Interviewer: The target is a PRC-barrel domain protein from Asanoa: MPTADAPNASDAPDAAPEVTTDPPAIAQVTPGMEVQDATGVPVGLVGAVQQPDTEVRPELPAGPAEFFMANGYLLVDRGEQFENNVYVSGDQVDHISGTGDGTLVTLNVSWDELDRAVD

The starting binder is a nanobody, numbered sequentially along its chain: QVQLVESGGGLVQAGGSLRLSCAASGSIFRIYDMGWYRQAPGKQREVVATSLSRRLLYYADSVKGRFTISRDNDKNTVDLQMNNLKPEDTADYYCRALLRGYDGETYDYWGQGTQVTVSS

Predicted structure:
């Protein structure tokens, strides 16, 4: 396992590999994208996005709030006729698919596992 | 600014069908919660159907199974297919575009309406 070993590509003249992992999927998320859960059930539209290590606190209890701030999060709007908006942690975003107006955020959890906004 | 123009209203016999269309102009259409509302004489305006996205749809109980809302974000239109119409569906029908921003701002636009009359 390479965790104890820095990658073996560190010899000169190897530029030390600042091996960048792929950015987390939340980095690609912008307001207005549609969100679906792991089973394809529509959740809502992205209303706000906070990237990891944000100082913007979600309306969640202490503990969960700090976890969301560290991972980044989405506030997902469900429209006027449905339940309160929901929060999605950055680690719950599985992937982004499609392009343009058809861009779709797919989660790795089902919608009933998501945290509801207080109020 | 968003401007909304409804079309497709008219006179139809009970049991018939009509399709209403709402064309939106202005900026970002796809992020709006789009909807059809109606107001019968002497009554309060009521929600008929809304479409937050192509798949996240709401219908009033009185129209479920008979009406279908659909939106086309490329053409900036939201349509209402009304089947099995009843005299109780007679009303002025209004298109609405609503956006509640995370910043607390609300953007709320209405069309001028189109009349639907259902005769028995």
């Amino acid at each position: 396992m390479p965790t104890a070993d820095a990658p073996n590509a560190s010899d000169a003249p190897d530029a030390a590999p600042e091996v960048t992992t792929d950015p987390p999927a939340i980095a690609q998320v912008t307001p207005g994208m549609e969100v679906q859960d792991a089973t394809g059930v529509p959740v809502g539209l992205v209303g706000a996005v906070q990237q990891p290590d944000t100082e913007v606190r979600p309306e969640l209890p202490a503990g969960p709030a700090e976890f969301f701030m560290a991972n980044g999060y989405l506030l997902v709007d469900r429209g006027e006729q449905f339940e309160n908006n929901v929060y999605v942690s950055g680690d719950q975003v599985d992937h982004i698919s499609g392009t343009g107006d058809g861009t779709l955020v797919t989660l790795n959890v089902s919608w009933d596992e998501l945290d509801r906004a207080v109020d | 600014q968003v401007q909304l123009v409804e079309s497709g209203g008219g006179l139809v016999q009970a049991g018939g069908s009509l399709r209403l269309s709402c064309a939106a102009s202005g900026s970002i259409f796809r992020i709006y919660d789009m909807g059809w509302y109606r107001q019968a004489p002497g009554k309060q305006r009521e929600v008929v159907a809304t479409s937050l996205s192509r798949r996240l749809l709401y219908y009033a109980d009185s129209v479920k199974g008979r009406f279908t809302i659909s939106r086309d974000n490329d053409k900036n239109t939201v349509d209402l297919q009304m089947n099995n119409l009843k005299p109780e569906d007679t009303a002025d029908y209004y298109c609405r575009a609503l956006l509640r921003g995370y910043d607390g701002e609300t953007y709320d636009y209405w069309g001028q309406g189109t009349q639907v009359t259902v005769s028995s």

Designer: Every structure and every change in binding here comes from computation, not from measurement.

Interviewer: The first step changes the binder's R to Q at position 30 and L to W at position 56. What happens?

Designer: R30, in CDR1, forms a salt bridge with target D101, and L56, in CDR2, rests against target V43 and G44. The pair brings a large predicted loss, with no reliable binding pose. Glutamine gives up the charge and tryptophan may be too bulky, but either could be responsible. The starting design stays as the template, the best design so far.

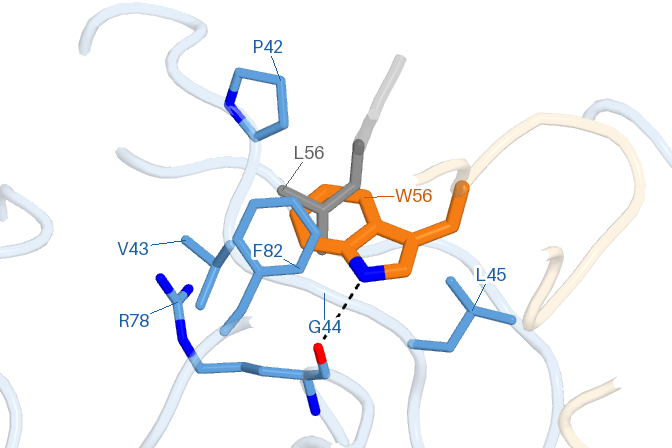
L to W at position 56 near target V43, G44 and R78, with the old side chain gray, the new one orange and target residues blue. These views use one predicted model apiece and draw its polar contacts as dashes; the text follows the consensus of the predictions, so the two can differ.

Interviewer: What about R to Y at position 30, L to I at 52, R to G at 100 and Y to S at 102?

Designer: Besides the R30 bridge, this involves L52 against target L45, R78 and G79, and two CDR3 contacts: R100 pairing with target E80, and Y102 against target A48 and L75. The variant is far inferior by the score and cannot be placed with confidence. Removing both positive charges and an aromatic ring probably takes away too much.

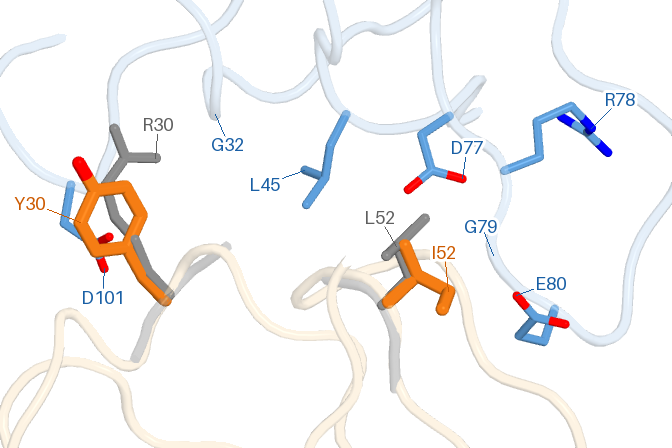
L to I at position 52 and R to Y at 30, overlaid on the template's pose near target L45, R78 and D101.

Interviewer: And R to W at position 55, with L to K at 98?

Designer: R55 pairs with target E34, hydrogen-bonds to Q36 and the G40 backbone, and lies against P42. Binder L98 touches target E80. The substitutions are predicted to weaken binding sharply, leaving the pose uncertain. Tryptophan is unlikely to reproduce arginine's polar network, though the lysine may also contribute.

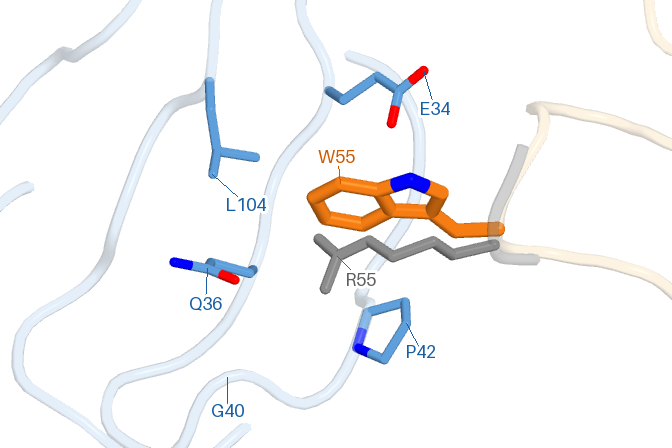
R to W at position 55, with target E34, Q36, G40 and P42.

Interviewer: Next comes R to K at position 100 and Y to F at 102.

Designer: These residues hold the bridge to target E80 and the contact with A48 and L75. The result is a predicted gain and becomes the template. K100 keeps the bridge, while F102 sits against target G47, L75 and D77. Binder D33 also comes against target G79, and binder T50 against Q81. Dropping the hydroxyl may help the ring settle on this partly nonpolar patch, but the lysine could matter too.

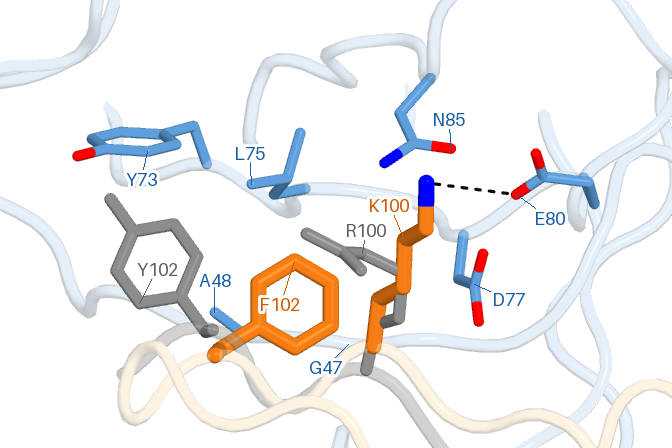
Y to F at position 102 and R to K at 100, with target G47, L75, D77 and E80.

Interviewer: How does L to T at position 98 fare, with K to R at 100?

Designer: Both old residues meet target E80, L98 by packing and K100 by charge. The variant is much inferior by the score and has no dependable pose. Arginine forms that bridge in the starting design, so suspicion leans toward the smaller, more polar threonine.

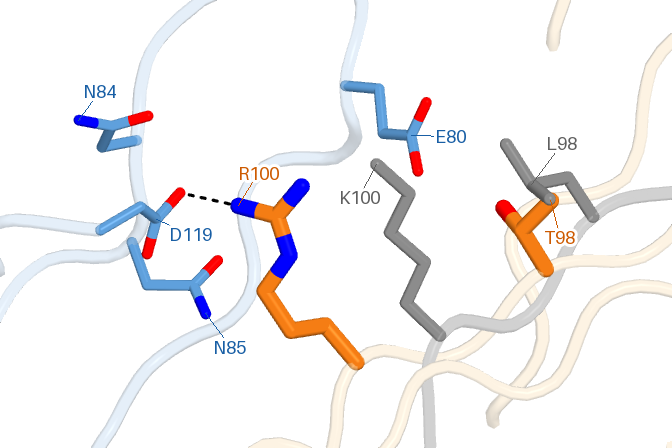
K to R at position 100 and L to T at 98, near target E80 and N85.

Interviewer: Then D to F at position 33, Y to D at 58, K to R at 100 and F to P at 102?

Designer: D33 touches target G79 and hydrogen-bonds to the E80 backbone, and Y58 lies on target Q81 and F82. K100 and F102 hold their CDR3 contacts. The predicted loss is large, and no convincing complex emerges. Phenylalanine cannot make D33's hydrogen bond, and the rings at 58 and 102 disappear, so there are several plausible causes.

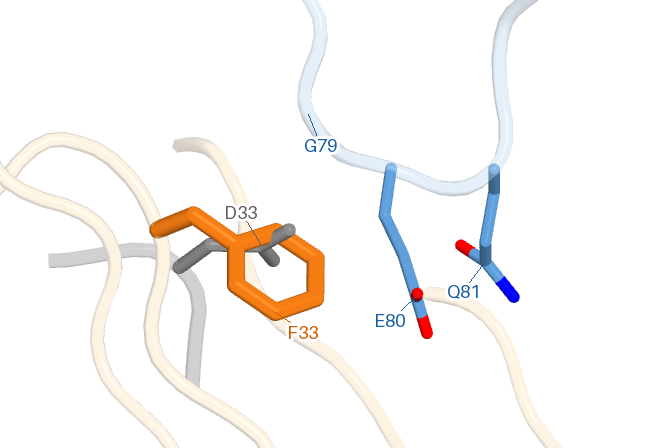
D to F at position 33, with target G79, E80 and Q81.

Interviewer: What of L to I at position 56 and Y to N at 58?

Designer: In this template L56 leans on target R78 and F82, beside Y58 on Q81 and F82. The pair is predicted to weaken binding greatly, with the pose unresolved. Isoleucine branches closer to the backbone and asparagine lacks a ring, so both may spoil the fit around target F82.

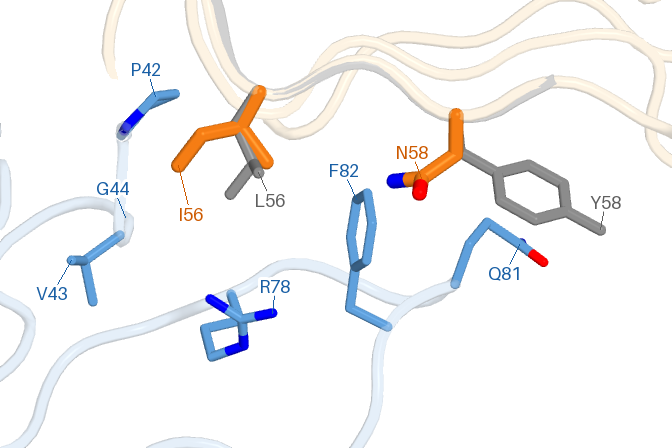
L to I at position 56 and Y to N at 58, overlaid on the template's pose near target R78, Q81 and F82.

Interviewer: Take R to V at position 30, R to Y at 55, L to S at 57 and F to N at 102.

Designer: R30 bridges to target D101 and bonds to the G32 backbone, and R55 has its network around target E34 and Q36. L57 only grazes target F82, while F102 covers G47, L75 and D77. This is far inferior by the score, without a trustworthy pose. Charge pairing and nonpolar packing are removed together, so their effects cannot be separated.

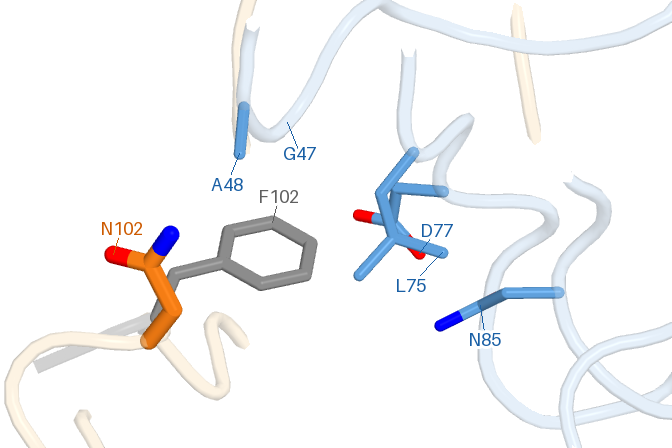
F to N at position 102, overlaid on the template's pose near target G47, L75 and D77.

Interviewer: And R to N at position 30, with L to F at 52?

Designer: R30 holds target G32 and D101, and L52 sits among target L45, D77, R78 and G79. The outcome is a predicted loss, though a more moderate one. N30 only brushes target L45 and D101, while F52 keeps leucine's neighbors and adds G44. Binder R96 gains a bridge to target E80, and binder D33 leaves G79. The additions apparently fail to offset what is lost, perhaps chiefly R30's bonds.

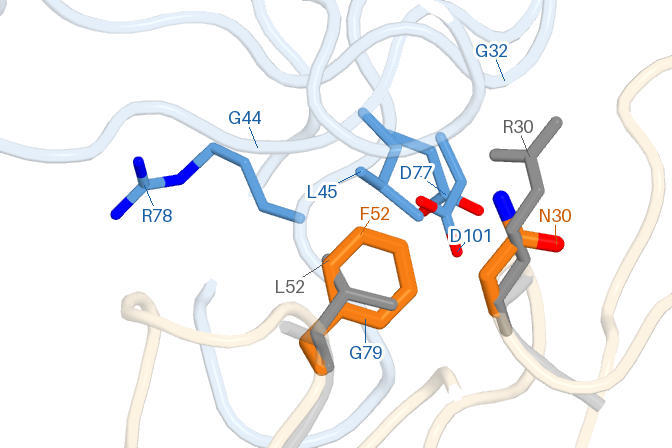
L to F at position 52 and R to N at 30, with target G32, L45, D77 and D101.

Interviewer: What does L to R at position 52 do, alongside S to T at 53?

Designer: L52 is a nonpolar residue next to the target's acidic D77, and S53 makes only light contact with target E34 and L45. The pair is predicted to strengthen binding and is carried forward as the template. R52 preserves the packing and adds a salt bridge to D77, while T53 fits against target E34, G44 and L45. Binder R54 takes over the E34 bridge from R55, and binder I31 meets target L45. Arginine's long stem and charged tip seem to suit this mixed surface, though threonine's extra methyl may share the credit.

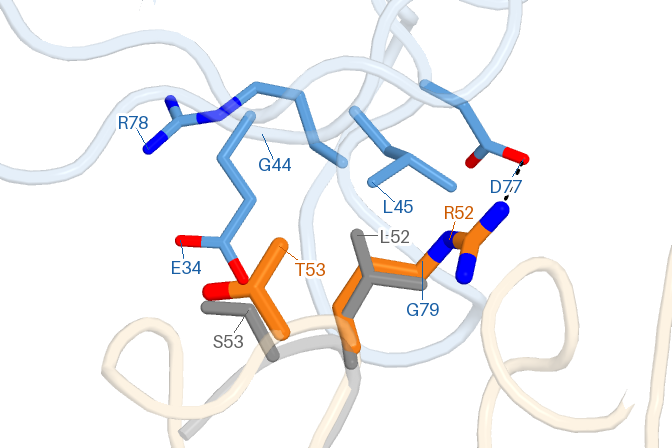
L to R at position 52 and S to T at 53, with target E34, G44, L45 and D77.

Interviewer: Now R to Y at position 52 and L to W at 56?

Designer: R52 has its bridge to target D77, and L56 rests on target R78 and F82. A large predicted loss follows, with no clear placement. Tyrosine cannot form the bridge, and the added bulk may crowd the region around R78.

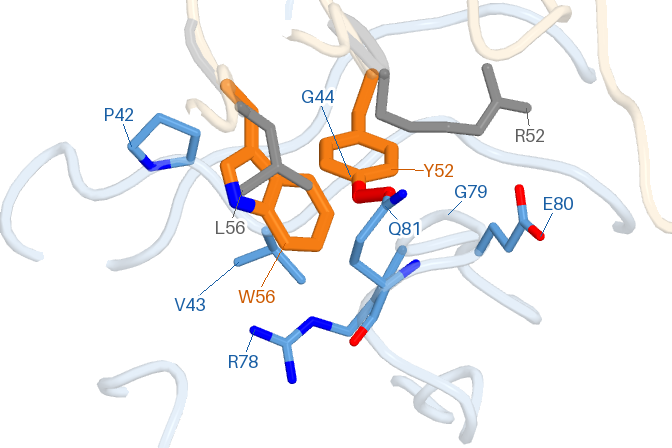
R to Y at position 52 and L to W at 56, near target G44, R78 and G79.

Interviewer: How about R to L at position 52, with L to I at 56?

Designer: The same contacts with target D77, R78 and F82 are involved. The variant is greatly inferior by the score, and its pose is unreliable. Earlier templates hold a pose with L52, so isoleucine at 56 is suspect, although the bridge is removed as well.

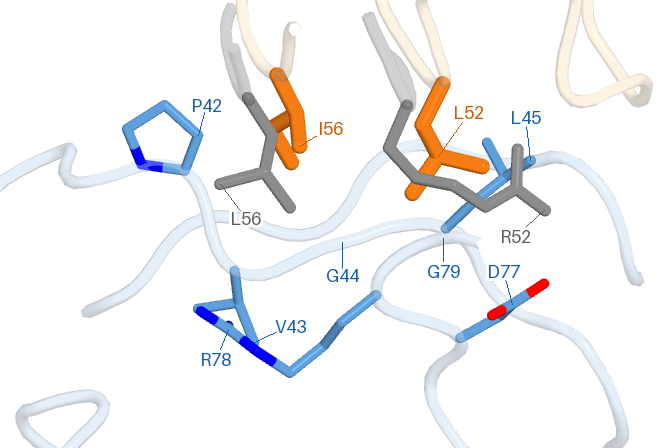
R to L at position 52 and L to I at 56, near target L45, D77 and R78.

Interviewer: Consider D to V at position 33, R to L at 55, L to Y at 56 and F to L at 102.

Designer: D33 bonds to the target's E80 backbone, and R55 to Q36 and the G40 backbone. L56 touches target R78 and F82, and F102 here meets A48 and L75. Binding is predicted to weaken markedly, with no settled pose. Valine and leucine side chains cannot supply those hydrogen bonds, which may be part of the reason.

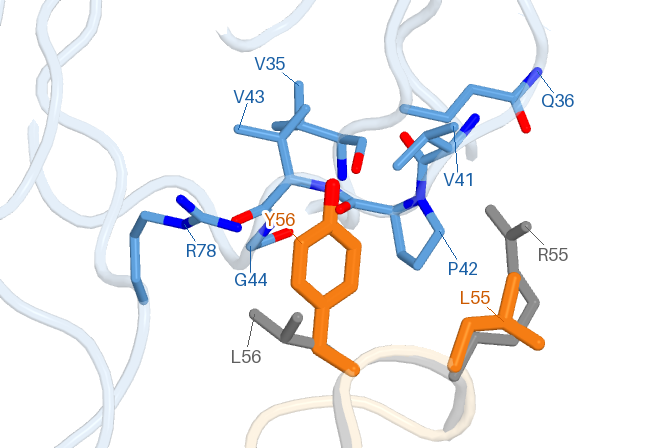
L to Y at position 56 and R to L at 55, overlaid on the template's pose near target Q36, P42 and R78.

Interviewer: And T to S at position 53, with F to P at 102?

Designer: T53 contacts target E34, G44 and L45, and F102 lies on A48 and L75. The variant is inferior by the score. S53 keeps only E34, P102 has no lasting contact, and binder D33 loses target G79. Both smaller side chains probably leave useful surface uncovered.

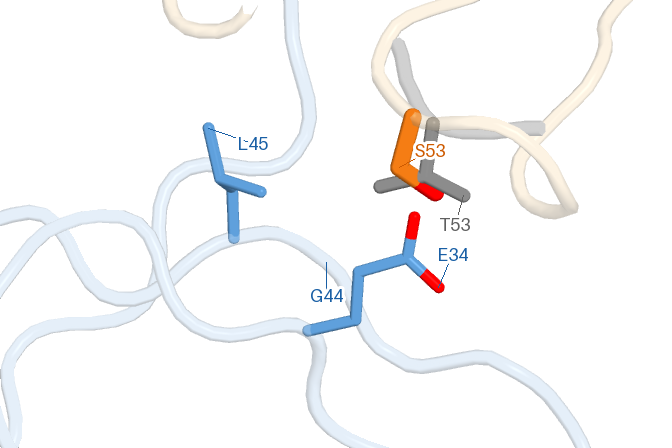
T to S at position 53, with target E34, G44 and L45.

Interviewer: What about R to H at position 30, Y to F at 58, D to Y at 103 and Y to A at 107?

Designer: R30 engages target G32 and D101, and Y58 lies on Q81 and F82. Neither D103 nor Y107, both in CDR3, touches the target consistently. The set gives a predicted gain and becomes the template. Y103 reaches target A48 and hydrogen-bonds to Q50, F58 keeps its partners, and A107 makes no stable contact. H30 only rests on G32, so the D101 bridge is dispensable here. Binder I31 and D33 lose their packing on target L45 and G79. The new tyrosine is a plausible source of the gain, especially as it removes a negative charge near an acidic target, but it is not tested alone.

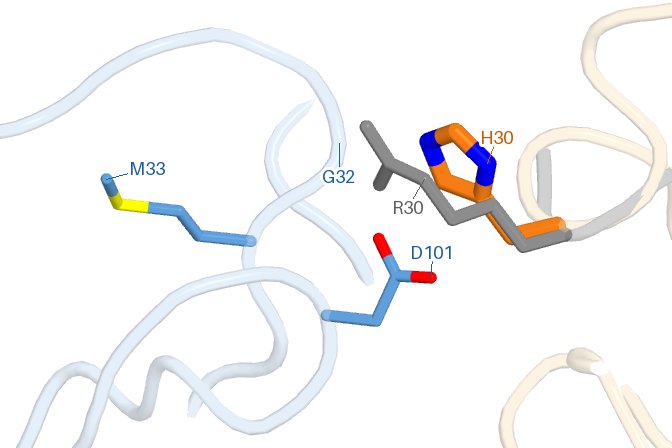
R to H at position 30, with target G32, M33 and D101.

Interviewer: Then R to G at position 54 and F to L at 102?

Designer: R54 bridges to target E34 and bonds to the D101 backbone. F102 now spreads across target G47, L75, V76, D77 and N85. The predicted loss is severe, and the pose is in doubt. Glycine removes the charge and may loosen CDR2, while leucine probably covers less than the ring.

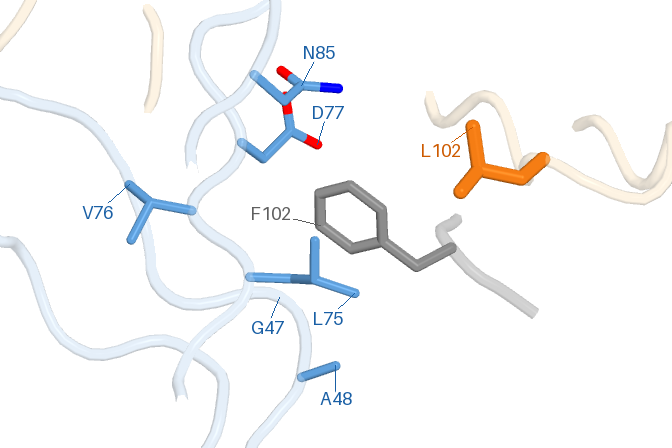
F to L at position 102, overlaid on the template's pose near target G47, L75, V76 and D77.

Interviewer: What happens with I to V at position 31 and T to L at 50?

Designer: I31 just skims target L45, and T50 sits against target Q81. The variant is far inferior by the score. The new residues keep those contacts, but the binder shifts. D33 loses its bond to the target's E80 backbone, framework V47 leaves target Q81, and R52 stops packing on target D77. The larger leucine may push the partners out of register, though the valine cannot be excluded.

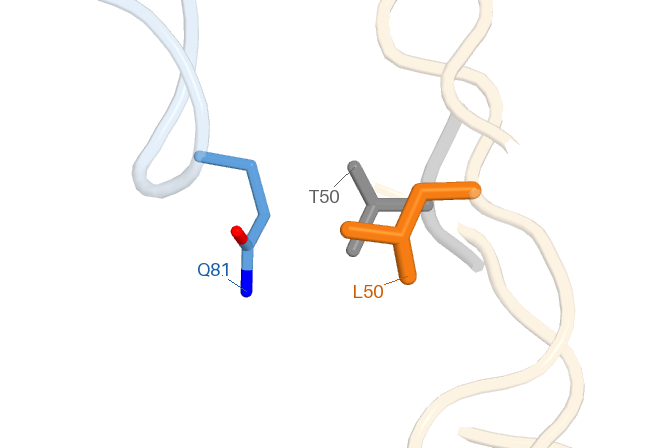
T to L at position 50, with target Q81.

Interviewer: And R to N at position 52, L to Q at 56, K to Y at 100 and Y to W at 103?

Designer: R52 and K100 bridge to target D77 and E80. L56 touches target R78 and F82, and Y103 meets A48 and Q50. These substitutions are predicted to weaken binding drastically, and no credible pose appears. Removing both bridges is a likely cause, so little can be inferred about the tryptophan.

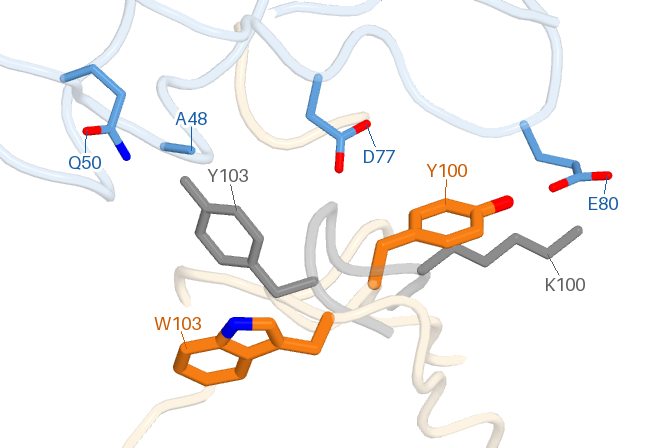
Y to W at position 103 and K to Y at 100, overlaid on the template's pose near target A48, Q50 and E80.

Interviewer: Which design is best overall?

Designer: The template from step 15, which carries H30, R52, T53, F58, K100, F102, Y103 and A107. It is far superior to the start by the score, and its interface is predicted with confidence. Its sequence is: QVQLVESGGGLVQAGGSLRLSCAASGSIFHIYDMGWYRQAPGKQREVVATSRTRRLLFYADSVKGRFTISRDNDKNTVDLQMNNLKPEDTADYYCRALLKGFYGETADYWGQGTQVTVSS

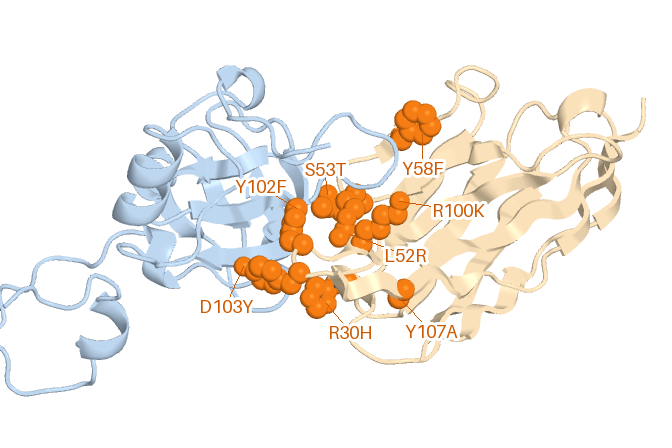
The final complex, with the target pale blue, the binder pale orange and side chains that differ from the start as orange spheres.

Interviewer: So what does this target want from a binder?

Designer: The predictions favor positive charges facing its acidic residues: binder R52 at target D77, R54 at E34 and K100 at E80. They also favor aromatic rings, with binder F102 on the patch around target L75, F58 on Q81 and F82, and Y103 reaching A48 and Q50. Binder T53 fits against target G44 and L45, while D33 and R55 hydrogen-bond to the target's E80 backbone and Q36. Position 30 can do without its salt bridge.

The predictions argue against stripping those charges, shrinking the rings, or adding bulk at binder position 50. Every variant that replaces binder L56 or L98 also brings a large predicted loss, even with isoleucine at 56. Since substitutions always come in groups, these preferences are inferences about combinations, and no single residue's contribution is established.